# A minibinder against an acylglycerol kinase family protein

The starting design was an 84-residue minibinder modelled against an acylglycerol kinase family protein from Lactobacillales, possibly a single domain of it. Its first strand paired with a target strand, and a helix lay against the target on either side. All structures and outcomes here were computed, and none was tested experimentally.

Target: MKKALLVVNPSSGGEQAQEYEKLAHQKLTTMFDEVVVLHTKKSGDAKNFTREAAVDRYHSVFVMGGDGTVNEGINGIAEQAHRPNFGFIPLGTVND

Starting design: MKKIFIELFLDAFEELMKEPEDEIKIVGGYEGEKGSAQLKVVLERDENGKLTIKKEVFDNPENLSDEDLKIFRKLVKLVIEKFN

Predicted structure:
């Protein structure tokens, strides 16, 4: 069955990131057999997280964060021959 | 409103999962002032193995200002280009 990764930059959008994460996680657990949630802490984390998910053949990867976090997330899976499906929600750092 | 946005985003993603498993599905969600918008993309490989756009559907683009629409389209373009 299906595994999903949800990558969240908790610094994006302030309180909005926490609420979006909660709601997304709740819905994702109805869609996938396993949902892993990871928070970025430094530059490069999103890329490393999504790269490892692609290597482990996750079905789908979802990224919530600013355009830098989204860009990192894509870069991690773009390097891989096997690429999961991808969802993204840009969160503005200016609007938190 | 955030619950509705997340539900629409993931419903759009789930709808794309009806396309063949070997096609790559990409969904973007954007929360605008009047509501949310979703961009749904399916990529397929051509005869040379290059990814091309099979389907591109923009749900509720009128919910975004012109400025927000420009930002969202730019991000979607970047995402698609990275897969090639």
């Amino acid at each position: 069955m299906k595994k999903a990764l949800l990558v969240v930059n908790p610094s994006s959008g302030g309180e909005q990131a926490q609420e979006y994460e909660k709601l997304a996680h709740q819905k994702l657990t109805t869609m996938f057999d396993e949902v892993v949630v990871l928070h970025t802490k430094k530059s490069g984390d999103a890329k490393n997280f999504t790269r490892e998910a692609a290597v482990d053949r996750y079905h789908s990867v979802f990224v919530m964060g600013g355009d830098g976090t989204v860009n990192e997330g894509i870069n991690g899976i773009a390097e891989q021959a096997h690429r999961p499906n991808f969802g993204f929600i840009p969160l503005g750092t200016v609007n938190d | 409103m955030k619950k509705i946005f997340i539900e629409l985003f993931l419903d759009a993603f789930e709808e794309l999962m009806k396309e063949p498993e070997d096609e790559i599905k990409i969904v973007g969600g954007y929360e605008g002032e009047k509501g949310s918008a979703q961009l749904k993309v399916v990529l397929e490989r051509d005869e040379n193995g290059k990814l091309t756009i099979k389907k591109e559907v923009f749900d509720n683009p009128e919910n975004l200002s012109d400025e927000d629409l420009k930002i969202f389209r730019k991000l979607v373009k970047l995402v698609i280009e990275k897969f090639n």

Each variant was compared with the parent sequence, the best design up to that point. Mutated residues were always the binder's, and their contact partners the target's.

## Lys2 to Thr, Leu10 to Ile, Phe13 to Tyr, Glu31 to Tyr

Lys2 lay against the target's Gln16, Glu19 and Tyr20, and Glu31 hydrogen-bonded to Tyr20. Leu10 and Phe13 both touched Phe62. Predicted binding was greatly diminished by these mutations. No reliable pose emerged, so the cause remained unclear.

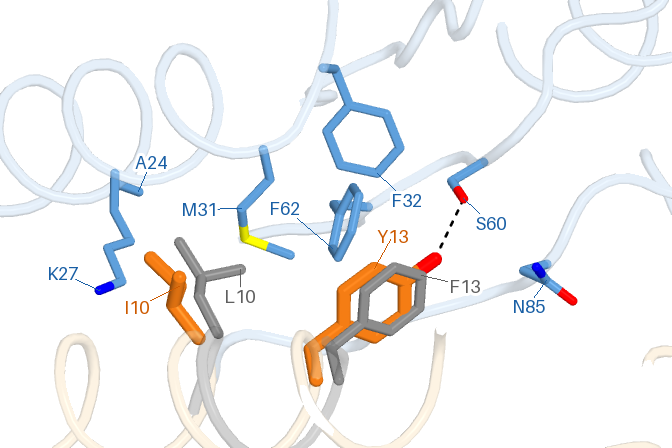
Phe13 to Tyr and Leu10 to Ile near Met31 and Phe62, with old side chains gray, new ones orange and target residues blue. In every panel, a dashed line is a polar contact in that particular model; the text goes by what most predictions agree on, which may be fewer bonds.

## Lys2 to Ile, Ile71 to Asn

Lys2 rested on the target's Tyr20 helix, while Ile71 had no consistent partner. With both replaced, predicted affinity fell sharply. The model could not place the binder confidently, leaving no contacts to explain why.

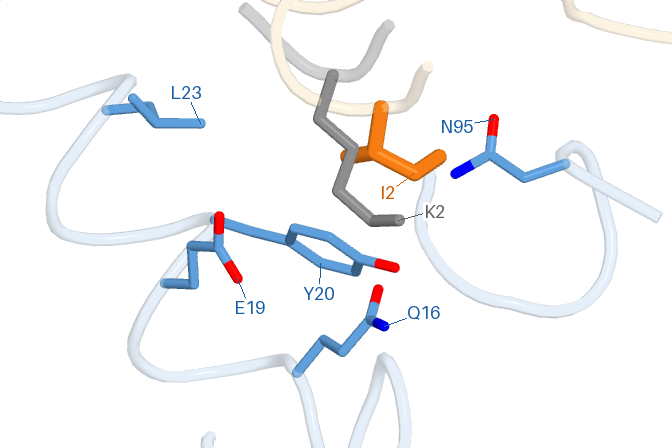
Lys2 to Ile beside Gln16, Glu19 and Tyr20.

## Phe5 to Glu, Gly29 to Ala, Leu75 to Ala, Phe83 to His

Phe5 touched the target's Tyr20 and Ile89, Gly29 paired with Phe88, Leu75 covered Phe88 and Pro90, and Phe83 met Ile74, Ile77 and Arg83. This variant was predicted to associate far less readily than the parent sequence. The pose shifted: Ala29 stayed paired, but Glu5 lost steady contact, Ala75 touched only Ile74, and His83 only Arg83. Lost hydrophobic packing probably contributed.

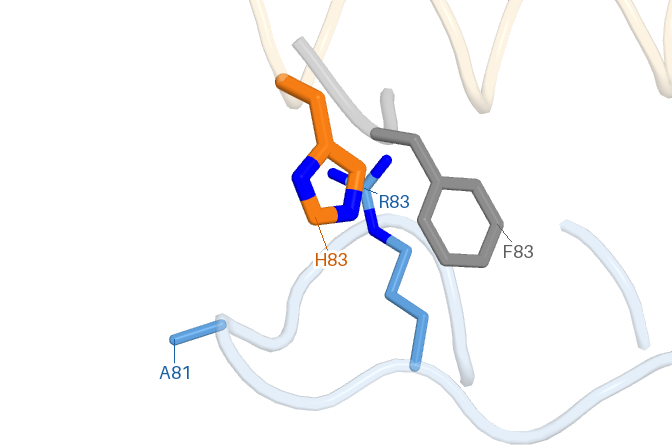
Phe83 to His near Ala81 and Arg83, with the old binder overlaid on the new pose.

## Lys25 to Gln, Gly28 to Met

In the binder's first strand, Lys25 made backbone hydrogen bonds to the target's Asn85 and Phe86, and Gly28 grazed Phe88. Modelled binding was much weakened. No dependable pose formed; methionine may have crowded a spot where glycine fitted.

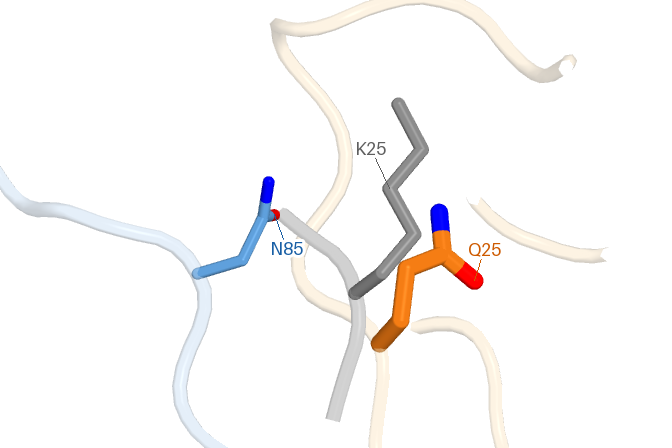
Lys25 to Gln beside Asn85.

## Asp11 to Asn, Lys25 to Leu, Leu75 to Tyr, Leu78 to Phe

Asp11 formed a salt bridge with the target's Lys27, Lys25 paired with Phe86, Leu75 reached Pro90, and Leu78 touched Asn71. Predicted affinity dropped steeply with these substitutions. Tyr75 hydrogen-bonded to Asp67 but left Pro90, and Phe78 added Ile74. Asn11 kept only a hydrogen bond and Leu25 lost its backbone bonds, losses that plausibly outweighed the gains.

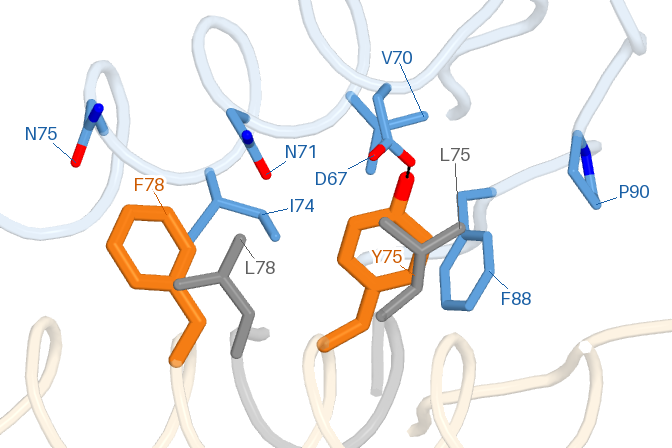
Leu75 to Tyr and Leu78 to Phe near Asp67, Asn71 and Ile74.

## Ile24 to Val, Val76 to Ala

Ile24 leaned on the target's Arg83, and Val76, in the second helix, brushed Phe88. The variant was predicted to associate more readily and became the parent sequence. Both smaller residues barely reached the target, but the binder's Leu39 now met Phe88. Trimming may have let the binder settle closer.

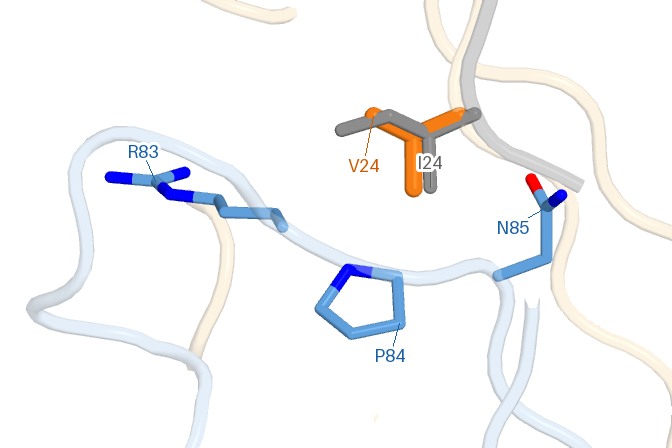
Ile24 to Val near Arg83, Pro84 and Asn85.

## Phe5 to Leu, Phe9 to Val, Glu31 to Tyr, Ala76 to Phe

Phe5 and Glu31 contacted the target's Tyr20, Phe9 spanned Phe62 and Gly87 through Ile89, and Ala76 grazed Phe88. Computed binding was heavily reduced. Phe76 reached Phe88, but Leu5 and Val9 retained only Ile89, and Tyr31 had no steady partner. The smaller helix residues probably left hydrophobic surface uncovered.

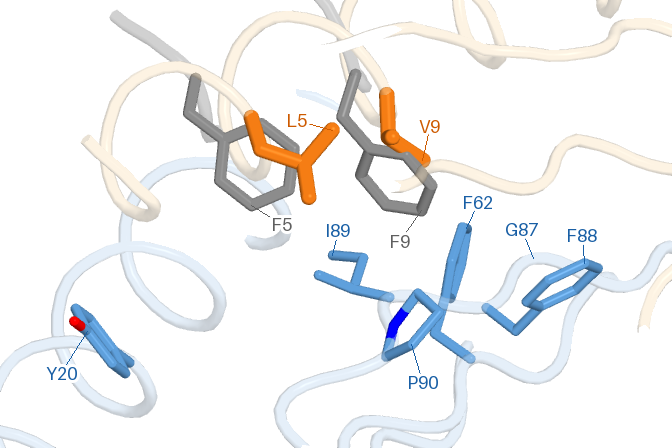
Phe9 to Val and Phe5 to Leu near Tyr20, Phe62 and Ile89.

## Lys2 to Tyr, Val27 to Tyr

Lys2 sat on the target's Tyr20 helix, and Val27 paired with Phe86 and Phe88. With two tyrosines added, predicted affinity plunged. Both preserved those contacts, yet the binder's Phe9 lost Phe62, Gly87 and Phe88, suggesting that the added bulk displaced it.

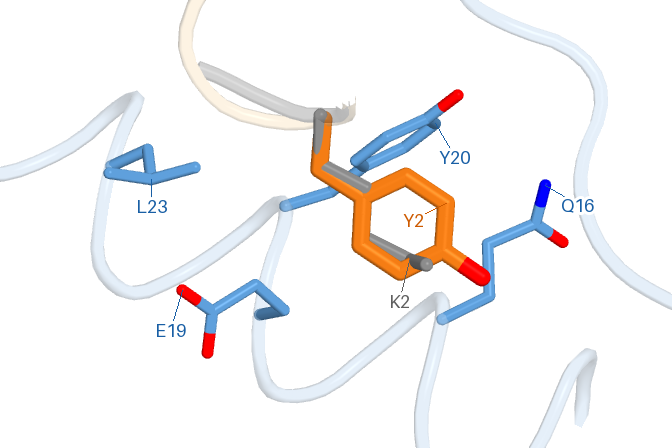
Lys2 to Tyr beside Gln16, Glu19 and Tyr20.

## Leu10 to Phe, Met17 to Leu, Ile26 to Val, Tyr30 to Lys

Leu10 sat among the target's Lys27, Leu28, Met31 and Phe62. Met17 touched Asn85, Ile26 touched Phe86 and Phe88, and Tyr30 touched Pro90. This variant was expected to bind more readily and became the parent sequence. Phe10 added Ala24, Leu17 moved to His59, Val26 kept Phe88, and Lys30 only skimmed Pro90, which the binder's Phe72 now contacted. The ring at position 10 may have filled its pocket better, though no mutation was isolated.

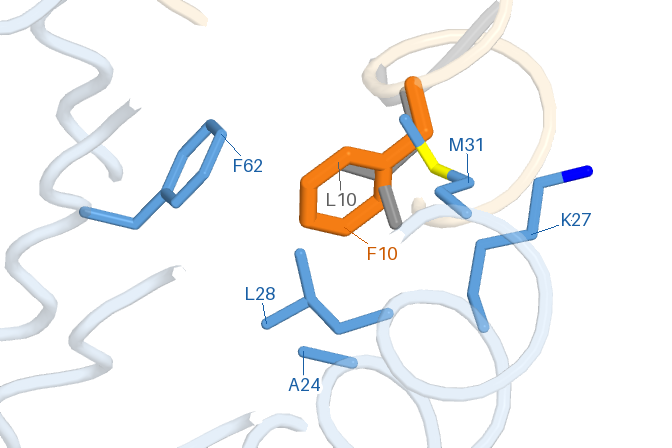
Leu10 to Phe among Ala24, Leu28, Met31 and Phe62.

## Lys25 to Ser, Val27 to Met, Leu78 to Asn, Lys82 to Tyr

Lys25 and Val27 paired with the target strand, Leu78 touched Asn71, and Lys82 hydrogen-bonded to Asn75. Predicted binding was strongly impaired. Pairing survived, but Asn78 barely reached Asn71 and Tyr82 lost the hydrogen bond. The binder's Phe9 again left Phe88, hinting that larger residues at 27 disturbed it.

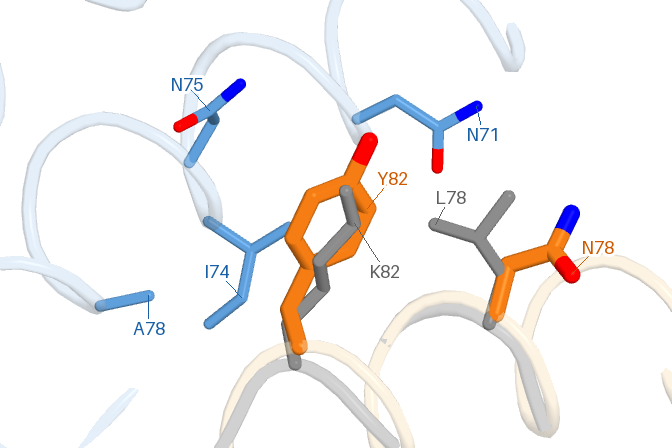
Lys82 to Tyr and Leu78 to Asn near Asn71, Ile74 and Asn75.

## Phe5 to Tyr, Phe9 to Val, Lys25 to Leu, Lys82 to Ala

Phe5 and Phe9 shared the target's Ile89, Lys25 paired with Phe86, and Lys82 bonded to Asn75. Modelled affinity fell a long way. Tyr5 moved to Pro90, Val9 and Leu25 made only marginal contact, and Ala82 retained just Ile74. Packing and hydrogen bonding both suffered, probably compounding the damage.

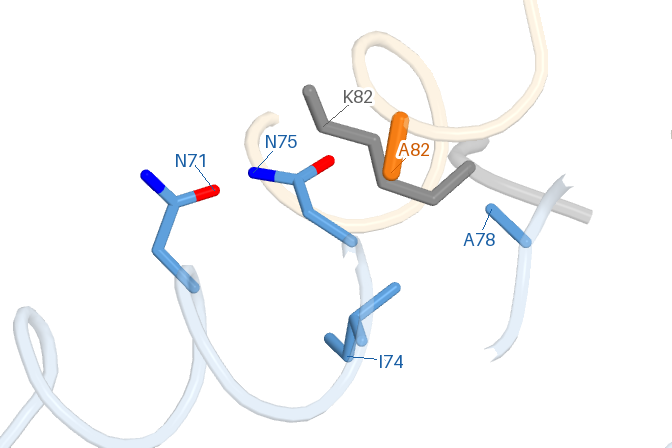
Lys82 to Ala near Ile74 and Asn75.

## Lys2 to Ile, Glu31 to Leu

Lys2 and Glu31 both contacted the target's Tyr20, the latter through a hydrogen bond. The variant was predicted to associate about as readily as the parent sequence, which was retained. Ile2 added Leu23, while Leu31 only brushed Tyr20. The hydrogen bond was apparently dispensable, or offset by the extra packing.

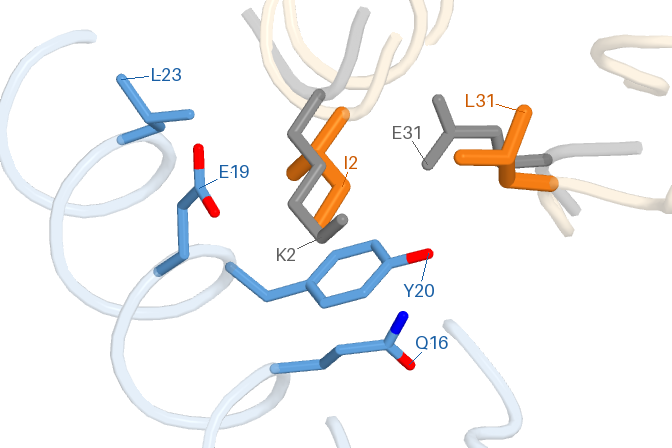
Lys2 to Ile and Glu31 to Leu near Tyr20 and Leu23.

## Lys2 to Ala, Lys30 to Tyr, Glu67 to Lys, Ile71 to Asn

Lys2 lay on the target's Tyr20 helix, Lys30 skimmed Pro90, Ile71 grazed Asp67 and Val94, and Glu67 had no steady partner. Computed binding was essentially unaffected, and the mutations were not kept. Ala2 held Glu19 and Tyr20, Tyr30 rested on Pro90 and Val94, and Lys67 and Asn71 brushed the target's C-terminus. These positions seemed tolerant, leaving the earlier result with Ile2 and Asn71 unexplained.

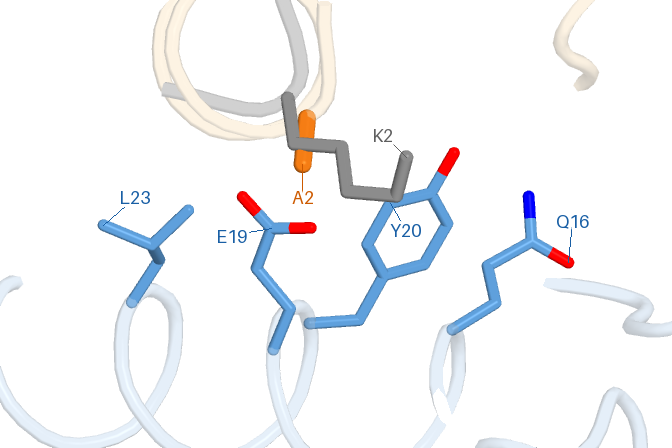
Lys2 to Ala beside Glu19 and Tyr20.

## Glu56 to Tyr, Phe83 to Met

Glu56 had no regular target contact; Phe83 met the target's Ile74, Ile77 and Arg83. With these mutations, predicted affinity held, and the parent sequence stayed. Tyr56 found no partner. Met83 kept both isoleucines and the backbone bond to Arg83, so a flexible hydrophobic side chain apparently sufficed.

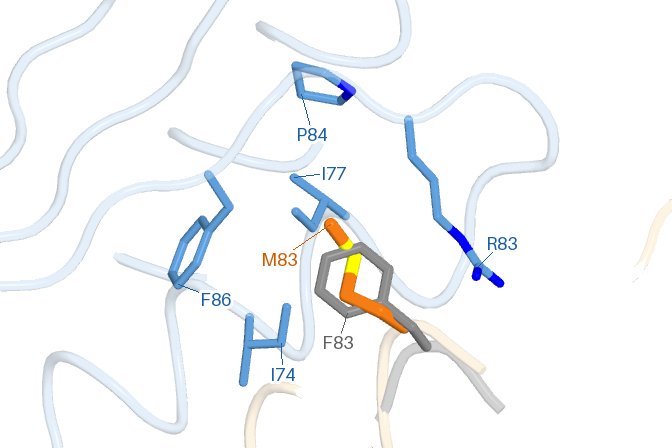
Phe83 to Met near Ile74, Ile77 and Arg83.

## Phe10 to Trp, Glu14 to Val

Phe10 occupied the pocket bounded by the target's Ala24, Leu28 and Phe62, and Glu14 touched Met31. This variant was expected to associate less readily. Val14 kept Met31, but Trp10 lost Ala24 and the binder's Phe9 left Phe88. Tryptophan may have been too large.

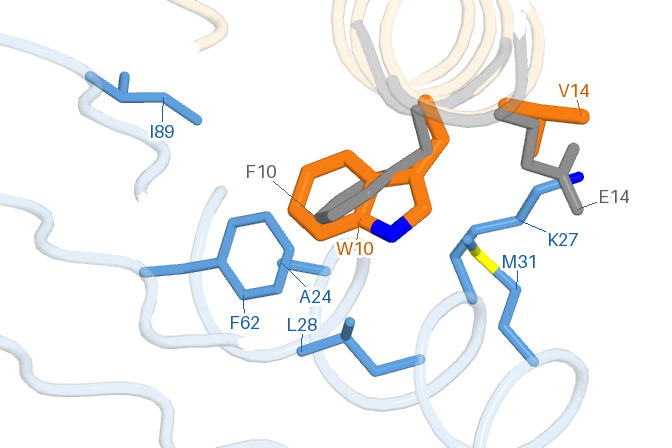
Phe10 to Trp and Glu14 to Val near Ala24, Met31 and Phe62.

## Phe13 to Ser, Arg45 to Val, Leu51 to Phe, Leu75 to Ile

Phe13 covered the target's Met31, Ser60, Phe62 and Asn85. Arg45 sat near the like-charged Arg83, Leu51 touched Arg83, and Leu75 covered Val70, Phe88 and Pro90. Predicted binding was severely diminished. No trustworthy pose remained; losing the Phe13 ring was one plausible cause.

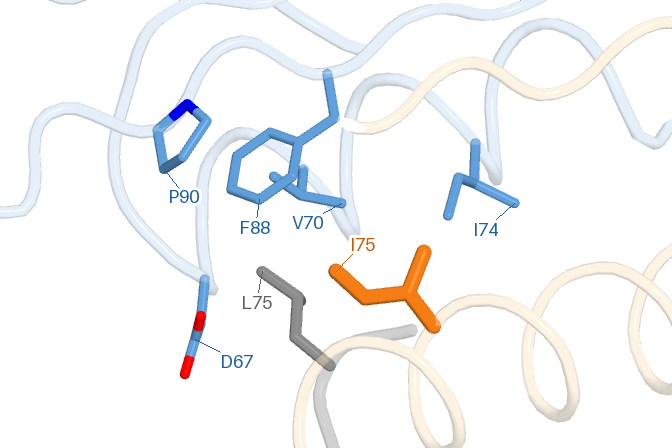
Leu75 to Ile near Val70, Phe88 and Pro90.

## What the target wants from a binder

The best design carried Leu10 to Phe, Met17 to Leu, Ile24 to Val, Ile26 to Val, Tyr30 to Lys and Val76 to Ala. Its interface was modelled confidently, and its predicted binding far exceeded the starting design's.

Final design: MKKIFIELFFDAFEELLKEPEDEVKVVGGKEGEKGSAQLKVVLERDENGKLTIKKEVFDNPENLSDEDLKIFRKLAKLVIEKFN

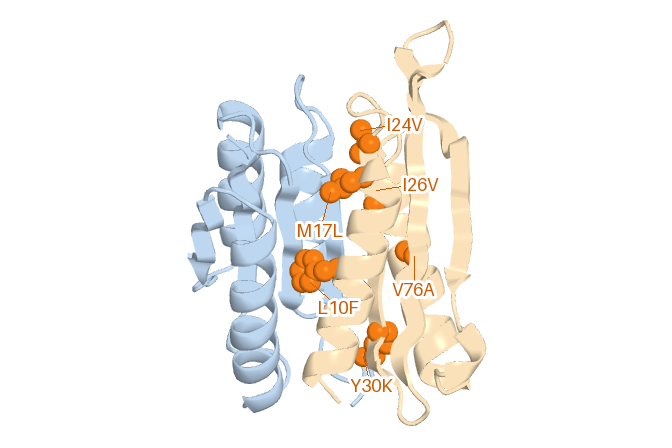
The final complex, with the target pale blue, the binder pale orange and side chains differing from the start as orange spheres.

Because mutations came in groups, single-position preferences remained inferences. The predictions favored phenylalanines at binder positions 5, 9, 10 and 13, covering the target's surface around Tyr20, Leu28, Phe62 and Ile89. They favored backbone pairing of Lys25, Val27 and Gly29 with the target's Phe86 and Phe88, with compact side chains at 24 and 26. In the second helix, they favored Leu75 and Val79 over the target's Phe88, Lys82 near Asn75, and phenylalanine or methionine at 83. Binder positions 2, 30 and 56 allowed more variety.

The predictions argued against shrinking the aromatic residues, tryptophan at 10, leucine at 25, and extra bulk at 27 or 28.